# A nanobody against a Stormageddonvirus helix-turn-helix protein

The target is a helix-turn-helix DNA binding domain protein from Stormageddonvirus, and the sequence used here may be a single domain of it.

Target sequence: MTATITEVSPQTVATARRALALIASEQRLIGYAEFGDLLTALGVEGVPPREHYSLRSRYLGHVLGAVGLENGRRGEPLLTAIVRHVVNGKLAEVNPKGYAWPVEQVYGLELSSNSAVAHSHREAERCHAHQWVL

The site is mostly helical. One target stretch supplies Ser57, Arg58, Gly61 and His62, with Leu69 and Arg73 further along. Another runs from Asn95 through Trp101 to Tyr107 and includes the acidic Glu104, with Glu110 in the following loop. The binder is a nanobody (VHH) of 121 residues that meets this surface through all three CDR loops.

Starting binder sequence: QVQLVESGGGLVQAGGSLRLSCAASGFSLSDVQTRWYRQAPGKEREWVAAIIVLGDRTYYADSVKGRFTISRDNAKNTVYLQMNSLKPEDTAVYYCNVNLRIDWDDTEDYWGQGTQVTVSA

In silico complex, binder last:
């Protein structure tokens, strides 16, 4: 069975990148679920609703992967580093496997779960220090 | 449908050159890193070279540095491996490889069929 690459529209990637760049410029992080709500509020069509958790998680992962690749093509820090799980109402860590993939494509690194988390902290600092052009 | 097709292998004398091609379809090679691997008879598949997304930077196994060059032509969606100063120990089947996201927490390696390179003494 041939696996299919899920393609996210260029418009969705651009909207997502700009939204995350604004959050980064404000020295903030954002939760995964809030990120999905933000995309819907910004007019991105096709974001699965919260009650369809598995579909929503899959879709948002593809959006974030595409944003990370776009950051790489532009020579920017990967904004995927500022999107985190929320545990007990508090921002926690990235999803290590989901975060690692675009990093590996862009930087050529091989990351374990622990090294992916560590890398995400340094990359978030780069995102917060970067002067974003929106 | 994702597909990788290697070509350009053949028989060459030591000291000669070959250029291998890896033509991709179903995705863009500019979106992911591409790696070359090789496998000699009775041996494990080994990494040879990579070209990554950031600035099209390239990396090589120590055994091929200075002799092999990986490059990419985005218009043709093709990655190349220029092999110079070939040695008998370079004899192997050469494969190109990408790792693509199939789900946010799941990825899959794709390989071409391979192309045989034989270097005679």
């Amino acid at each position: 069975m041939t696996a299919t690459i899920t393609e996210v529209s260029p418009q969705t990637v651009a909207t997502a990148r700009r939204a995350l760049a604004l959050i980064a410029s404000e020295q903030r992080l954002i939760g995964y679920a809030e990120f999905g709500d933000l995309l819907t509020a910004l007019g991105v069509e096709g974001v699965p609703p919260r009650e369809h958790y598995s579909l929503r998680s899959r879709y948002l992962g593809h959006v974030l992967g595409a944003v990370g690749l776009e950051n790489g093509r532009r020579g920017e820090p990967l904004l995927t580093a500022i999107v985190r799980h929320v545990v007990n109402g508090k921002l926690a860590e990235v999803n290590p496997k989901g975060y690692a993939w675009p990093v590996e494509q862009v930087y050529g690194l091989e990351l374990s779960s622990n090294s992916a988390v560590a890398h995400s902290h340094r990359e978030a600092e780069r995102c917060h220090a970067h002067q974003w052009v929106l | 449908q994702v597909q990788l097709v290697e070509s350009g292998g053949g028989l060459v004398q030591a000291g000669g050159s070959l250029r291998l091609s890896c033509a991709a379809s179903g995705f863009s090679l500019s979106d992911v890193q591409t790696r070359w691997y090789r496998q000699a008879p009775g041996k494990e598949r080994e990494w040879v070279a990579a070209i990554i997304v950031l600035g099209d930077r390239t990396y090589y196994a120590d055994s091929v540095k200075g002799r092999f060059t990986i490059s990419r032509d985005n218009a043709k969606n093709t990655v190349y491996l220029q092999m110079n100063s070939l040695k008998p120990e370079d004899t192997a089947v050469y494969y190109c490889n990408v790792n693509l996201r199939i789900d946010w927490d799941d990825t899959e390696d794709y390989w071409g069929q391979g192309t045989q390179v034989t270097v005679s003494a």

Residues are numbered sequentially along each chain, without an antibody numbering scheme. All structures and binding outcomes here come from computational prediction, and none is measured. Mutations are always in the binder, and each trial modifies the reference, meaning the best design so far.

## The CDR2 contact and the CDR3 loop

In trial 1, the Leu54Ala+Asp103Ala variant is predicted to perform worse against the target than the reference, which is the starting design. In CDR2, Leu54 lies against target Val106 and Tyr107 and shares a backbone hydrogen bond with Val106. In CDR3, Asp103 forms a salt bridge with target Arg58. Alanine offers less hydrophobic surface than leucine and no charge, but the variant has no reliable placement to show which loss matters.

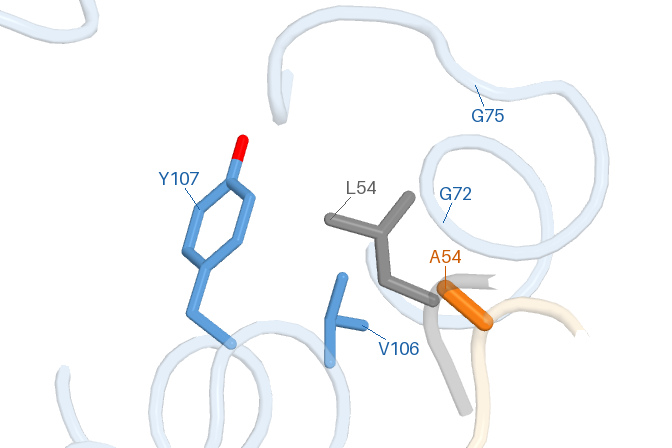
Leu54Ala near target Val106 and Tyr107, with the old side chain in gray, the new one in orange and target residues in blue. Dashes in these pictures mark polar contacts in a single prediction; the description keeps to bonds found in a majority of the models.

Trial 2 sets Gln33Leu+Leu54Trp against the reference, and its predicted binding is inferior. The side chain of Gln33, in CDR1, hydrogen bonds to the backbone of target Glu104, which leucine's cannot do. Tryptophan may also be too bulky for the space Leu54 occupies. Both explanations are tentative, since the complex is not modelled with confidence.

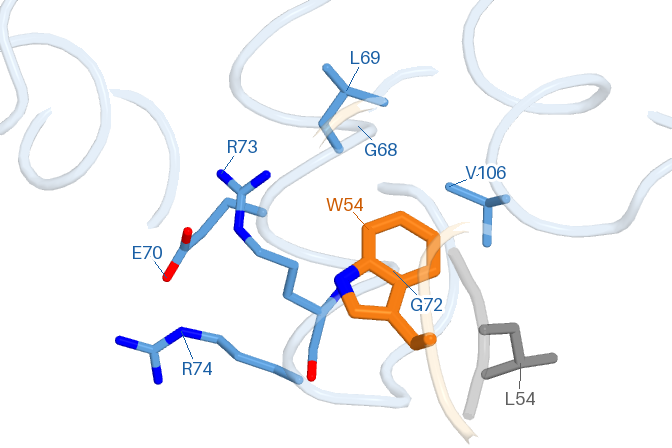
Leu54Trp laid onto the earlier design's pose, near target Leu69, Gly72, Arg73 and Val106.

Trial 3 evaluates Arg101Phe+Trp104Leu, both in CDR3, and the resulting binder is expected to be about as tight as the reference. Phe101 gives up arginine's hydrogen bond to the backbone of target Gly98, but stays against target His62 and Trp101 and adds Ile5, Gly61 and Gly98. Leu104 trades contact with target Arg58 for Tyr32 and Ser57, and its backbone bonds to Asn95 and Gly98. The gains and losses seem to balance, and neither mutation is kept.

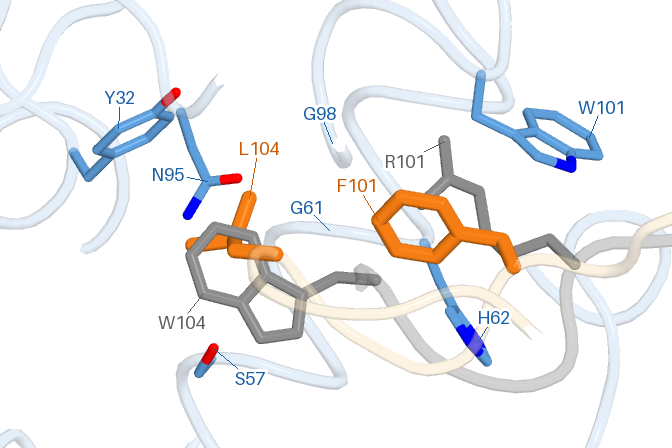
Arg101Phe and Trp104Leu among target Tyr32, Ser57, Gly61, His62, Gly98 and Trp101.

What Asn99Gly+Asp103Glu produces in trial 4 is weaker predicted binding. Asn99 in CDR3 hydrogen bonds to target Trp101 through both side chain and backbone. Glycine removes that side chain and may loosen the loop, while Glu103 holds its charge farther out than the aspartate that pairs with target Arg58. No dependable pose emerges to separate these effects.

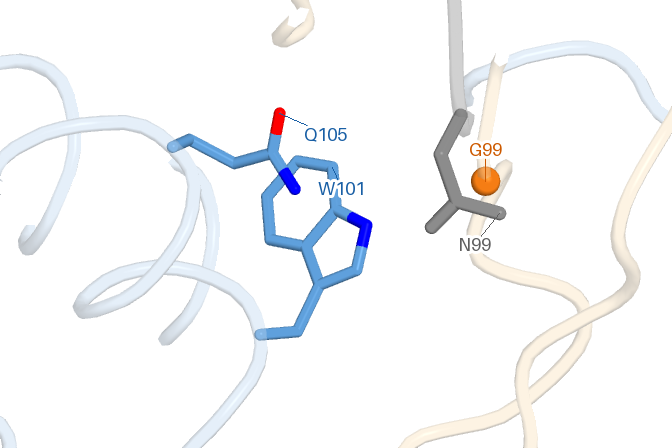
Asn99Gly beside target Trp101 and Gln105.

Relative to the reference, Leu100Arg+Thr107Lys in trial 5 is predicted to bind worse. These CDR3 positions originally rest against target Ile5 and Trp101, respectively. Long, charged side chains may be poor partners for such hydrophobic surfaces, although the variant's position on the target is too uncertain to confirm this.

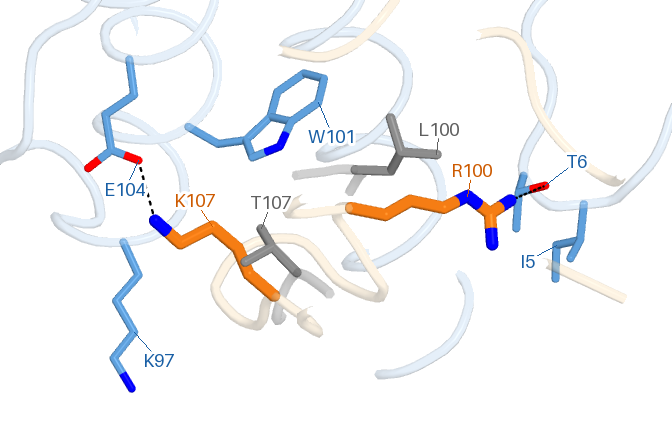
Leu100Arg and Thr107Lys near target Ile5, Lys97, Trp101 and Glu104.

In trial 6, the Leu54Pro+Tyr110Pro variant is computed to perform worse than the reference. Proline constrains the backbone and lacks an amide hydrogen, which could disturb the pairing of position 54 with target Val106. At the end of CDR3, it also removes the Tyr110 side chain that touches target Ala3 and bonds to its backbone. The variant's binding mode is unresolved.

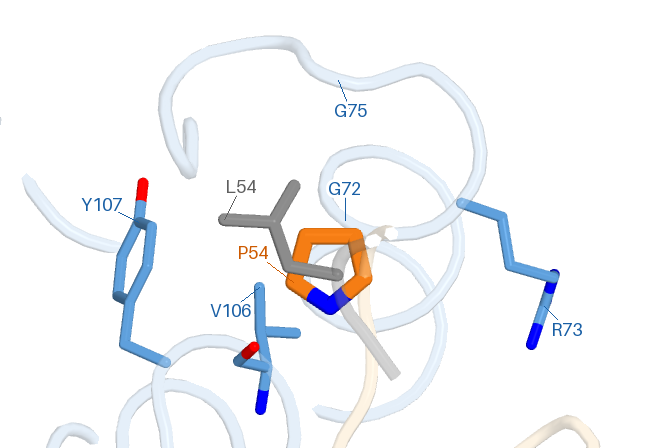
Leu54Pro laid onto the earlier design's pose, near target Arg73, Val106 and Tyr107.

Trial 7 compares Leu54Asn+Thr107Ile with the reference, and its modelled binding is inferior, again without a trustworthy pose. Asparagine puts a polar amide where leucine meets target Val106 and Tyr107, and isoleucine adds bulk beside target Trp101. Small, large, rigid and polar replacements for Leu54 all appear in losing variants. This suggests that leucine's size and hydrophobicity suit the spot, though a second mutation is always present.

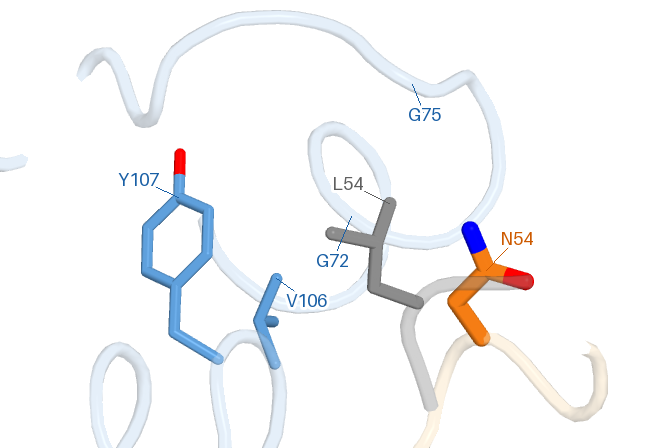
Leu54Asn beside target Val106 and Tyr107.

## Target Glu104, Glu110 and the Trp101 surface

Trial 8 evaluates Asp103Ala+Asp109Arg, and the result is predicted to be a tighter binder than the reference. Ala103 loses the salt bridge to target Arg58 and only grazes His62. In CDR3, Asp109 has no lasting contact with the target, whereas Arg109 forms salt bridges with target Glu104 and Glu110. Binder Arg35 also gains a bridge to that Glu104. Replacing a negative charge with a positive one near these acids plausibly helps, and the Arg58 bridge appears dispensable. Both mutations enter the new reference.

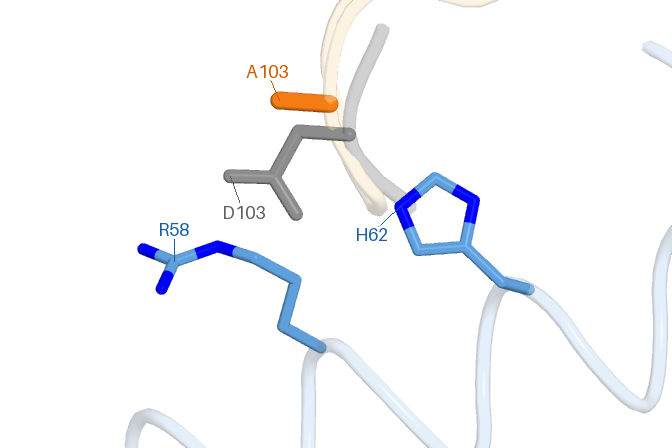
Asp103Ala near target Arg58 and His62.

In trial 9, Arg35Ser+Leu100Met produces much weaker predicted binding. Arg35 in CDR1 pairs with target Glu104 and Glu110, while the short, neutral serine makes no consistent contact. Position 100 only brushes target Trp101 as either leucine or methionine. Binder Asp31 also loses its salt bridge to target Arg73. The missing charge at position 35 is the likelier cause.

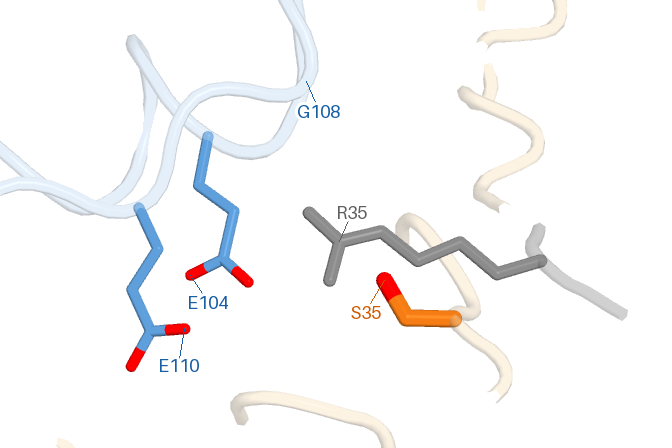
Arg35Ser near target Glu104, Gly108 and Glu110.

Relative to the reference, Gln33Met+Arg101Met in trial 10 is expected to bind far better. Met33 exchanges the side-chain hydrogen bond to target Glu104 for close contact with Glu104, Gln105 and Gly108, and keeps its backbone bond to Gln105. Met101 drops arginine's bonds to the backbone of target Gly61 and Gly98, instead lying against both glycines and Trp101 while its backbone bonds to His62. Binder Asp31 and Val53 also reach target Leu69. Flexible, nonpolar side chains seem to fit these surfaces well, though their separate contributions are unknown. This variant becomes the reference.

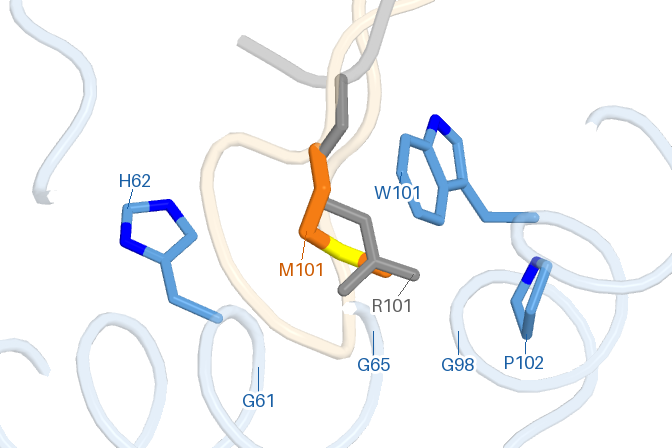
Arg101Met among target Gly61, His62, Gly98 and Trp101.

In trial 11, the Met33Tyr+Asp105Glu variant is predicted to perform far worse than the reference. Tyr33 touches the same target residues as methionine, and Glu105 in CDR3 keeps aspartate's hydrogen bond to target Ser57. Both side chains are larger, but the contacts do not explain the drop.

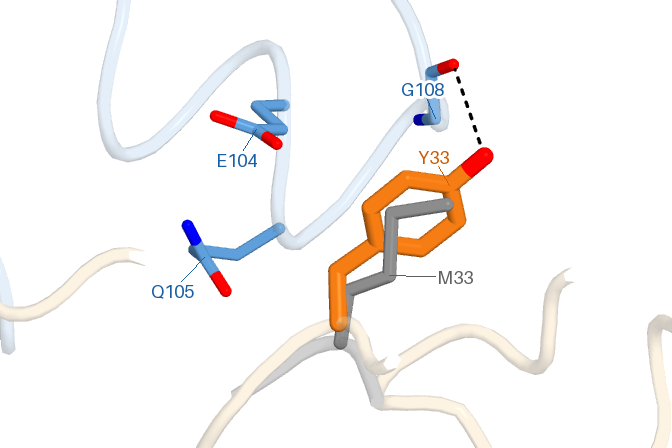
Met33Tyr beside target Glu104, Gln105 and Gly108.

Trial 12 sets Met33Gln+Ala103Gly against the reference, and its computed binding is far inferior. Gln33 restores the bond to the backbone of target Glu104 but gives up methionine's packing. Gly103 only skims target Ser57 and Arg58, where alanine sits snugly. Neighboring binder Trp104 loses target Tyr32, Gly61 and Leu64 and picks up Tyr53. Poorer packing at position 33 and a more flexible CDR3 could both contribute.

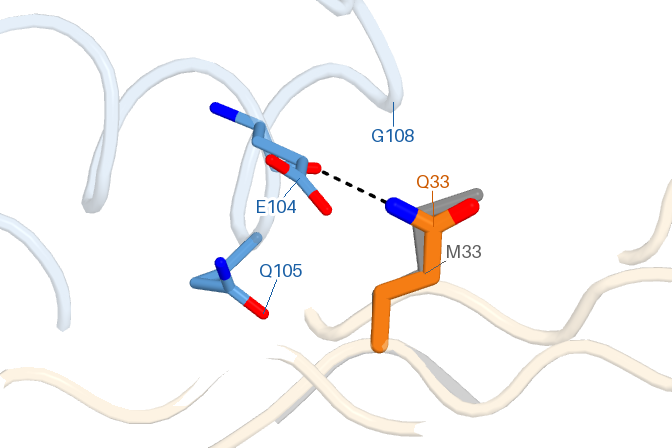
Met33Gln beside target Glu104, Gln105 and Gly108.

## Target Gln105 and the neighboring acids

Trial 13 evaluates Val53Leu+Arg109Lys, and the resulting binder is predicted to be about as tight as the reference. Leu53 in CDR2 keeps the backbone bond to target Gln105 and the contact with Leu69, but trades packing against Arg73 and Gln105 for Val106. Lys109 loses arginine's salt bridges to target Glu104 and Glu110. Unless Leu53 compensates, those bridges may matter less than simply having a positive charge, or no acid, at position 109. The reference stays.

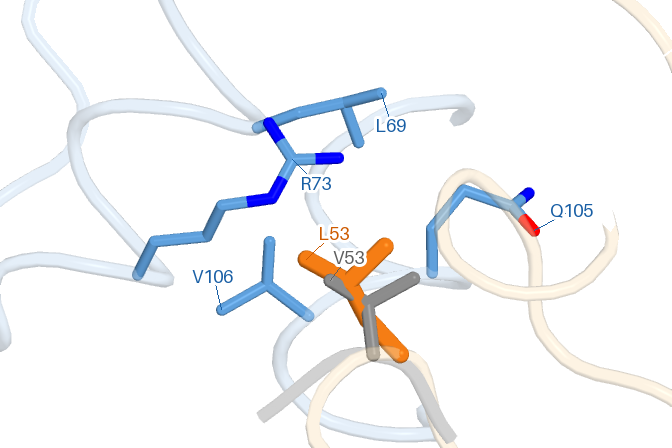
Val53Leu among target Leu69, Arg73, Gln105 and Val106.

What Arg35Lys+Leu100Phe produces in trial 14 is essentially unaltered predicted binding, and neither mutation is kept. Lys35 preserves the salt bridges to target Glu104 and Glu110, and Phe100, like leucine, makes only glancing contact with target Trp101. Taken with the serine variant, this suggests that position 35 needs a long, positive side chain.

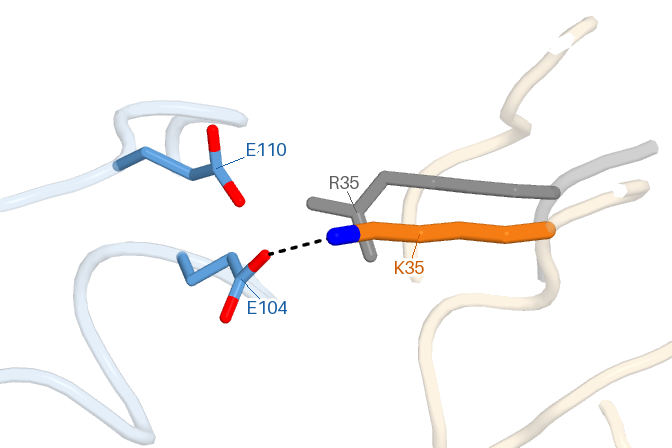
Arg35Lys facing target Glu104 and Glu110.

Relative to the reference, Met33Arg+Asp105Met in trial 15 is modelled as binding worse. Arg33 forms salt bridges with target Glu104 and Glu110, but binder Arg35 loses its own bridge to Glu104, so the arginines may compete. Met105 exchanges the hydrogen bond to target Ser57 for contact with Asn95. New salt bridges do not guarantee a gain when the acids already have partners.

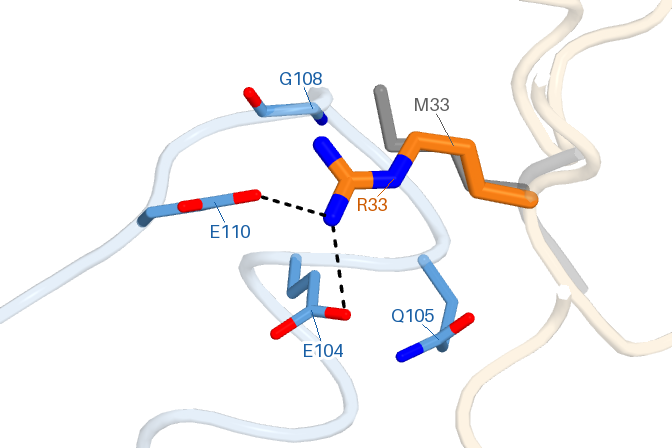
Met33Arg near target Glu104, Gln105, Gly108 and Glu110.

## The edge of CDR1 and the tip of CDR3

In trial 16, the Gly26Ala+Leu100Phe variant is expected to perform on par with the reference, which stays unchanged. Position 26 in CDR1 has no persistent target contact as glycine or alanine, while Phe100 now rests against target Ala3. Both positions appear peripheral enough to accept these uncharged substitutions.

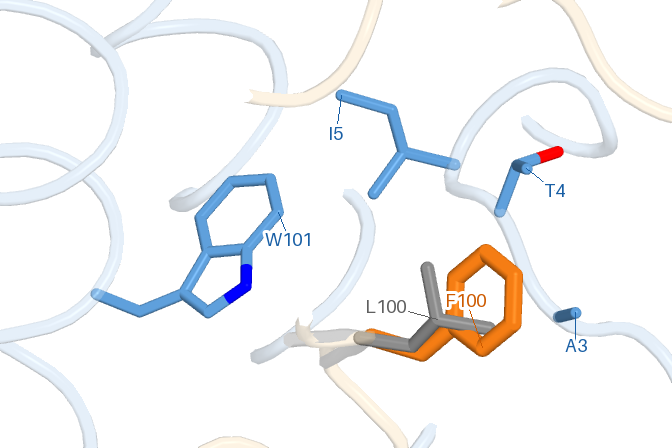
Leu100Phe near target Ala3, Thr4, Ile5 and Trp101.

Trial 17 compares Val32Ile+Asp105Arg with the reference, and its predicted binding is far inferior. Ile32 in CDR1 presses against target Trp101 and Gln105, which valine only brushes. Arg105 leaves target Ser57 to bond with Tyr53 and touch Asn95. Meanwhile, binder Asp31 and Val53 lose target Leu69, and binder Trp104 loses its hydrogen bond to target Tyr32. The added bulk at either position may displace these neighbors.

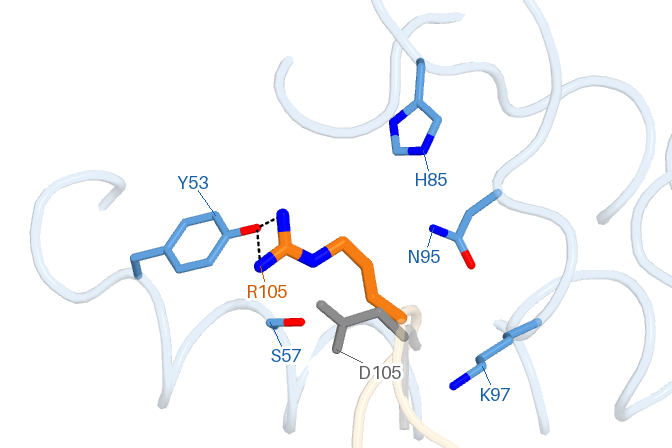
Asp105Arg among target Tyr53, Ser57, Asn95 and Lys97.

Trial 18 evaluates Gly26Lys+Asp105Gly, and the result is predicted to be a tighter binder than the reference. Lys26 just reaches target Thr4. Gly105 gives up the bond to target Ser57 and sits lightly by Asn95, Lys97 and Gly98, while binder Trp104 loses a backbone bond to that Gly98. The contacts show no clear gain. Glycine may let the loop turn more easily, which would fit the losses with longer side chains at position 105, but Lys26 could also contribute. Both mutations are kept.

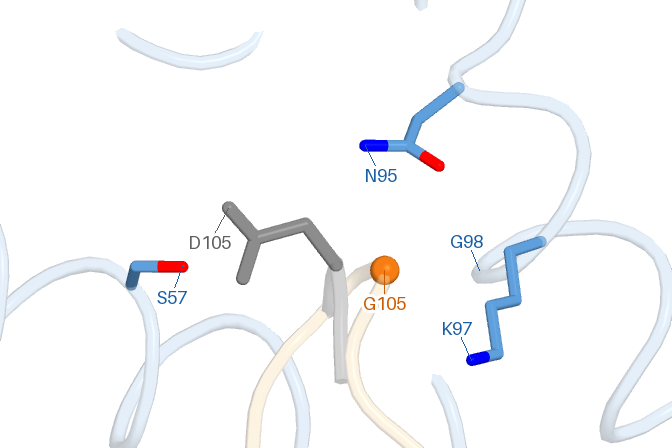
Asp105Gly near target Ser57, Asn95, Lys97 and Gly98.

## The complete interface

The best design overall comes from trial 18 and carries Gly26Lys+Gln33Met+Arg101Met+Asp103Ala+Asp105Gly+Asp109Arg. It is predicted to bind far better than the starting design, and its interface is modelled with confidence.

Final binder sequence: QVQLVESGGGLVQAGGSLRLSCAASKFSLSDVMTRWYRQAPGKEREWVAAIIVLGDRTYYADSVKGRFTISRDNAKNTVYLQMNSLKPEDTAVYYCNVNLMIAWGDTERYWGQGTQVTVSA

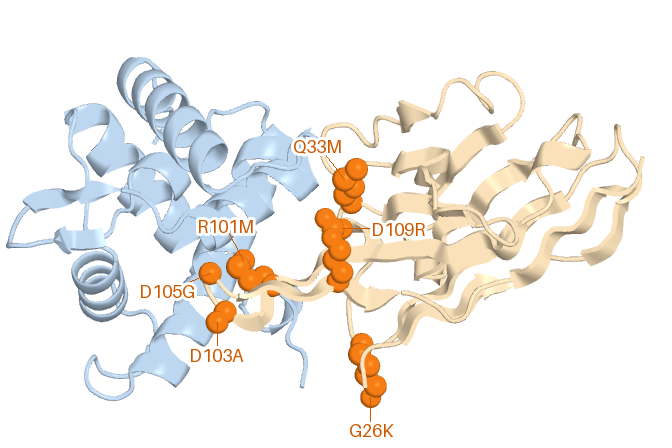
The whole final complex, with the target in pale blue, the binder in pale orange and side chains that differ from the start as orange spheres.

## What the predictions favor

Because every trial combines mutations, these preferences are inferences. In CDR1, the predictions favor methionine at position 33, against target Glu104, Gln105 and Gly108, and arginine or lysine at 35, facing target Glu104 and Glu110. A basic residue at CDR3 position 109 complements the same acids. In CDR2, they favor valine or leucine at 53 and leucine at 54, with their backbones bonded to target Gln105 and Val106.

At the center of CDR3, they favor methionine at 101, against target Gly61 and Trp101, with alanine at 103 and glycine at 105. Between these small residues, binder Trp104 nestles among target Tyr32, Leu64, Thr80, Tyr99 and Pro102, although leucine is tolerated there in an earlier design. Binder Asn99 and Thr107 are worth retaining beside target Trp101.

The predictions argue against replacing Leu54, removing the charge at 35, or adding a competing arginine at 33. Tyrosine or a return to glutamine at 33, glycine at 103, long side chains at 105 and charges at 100 or 107 are also best avoided.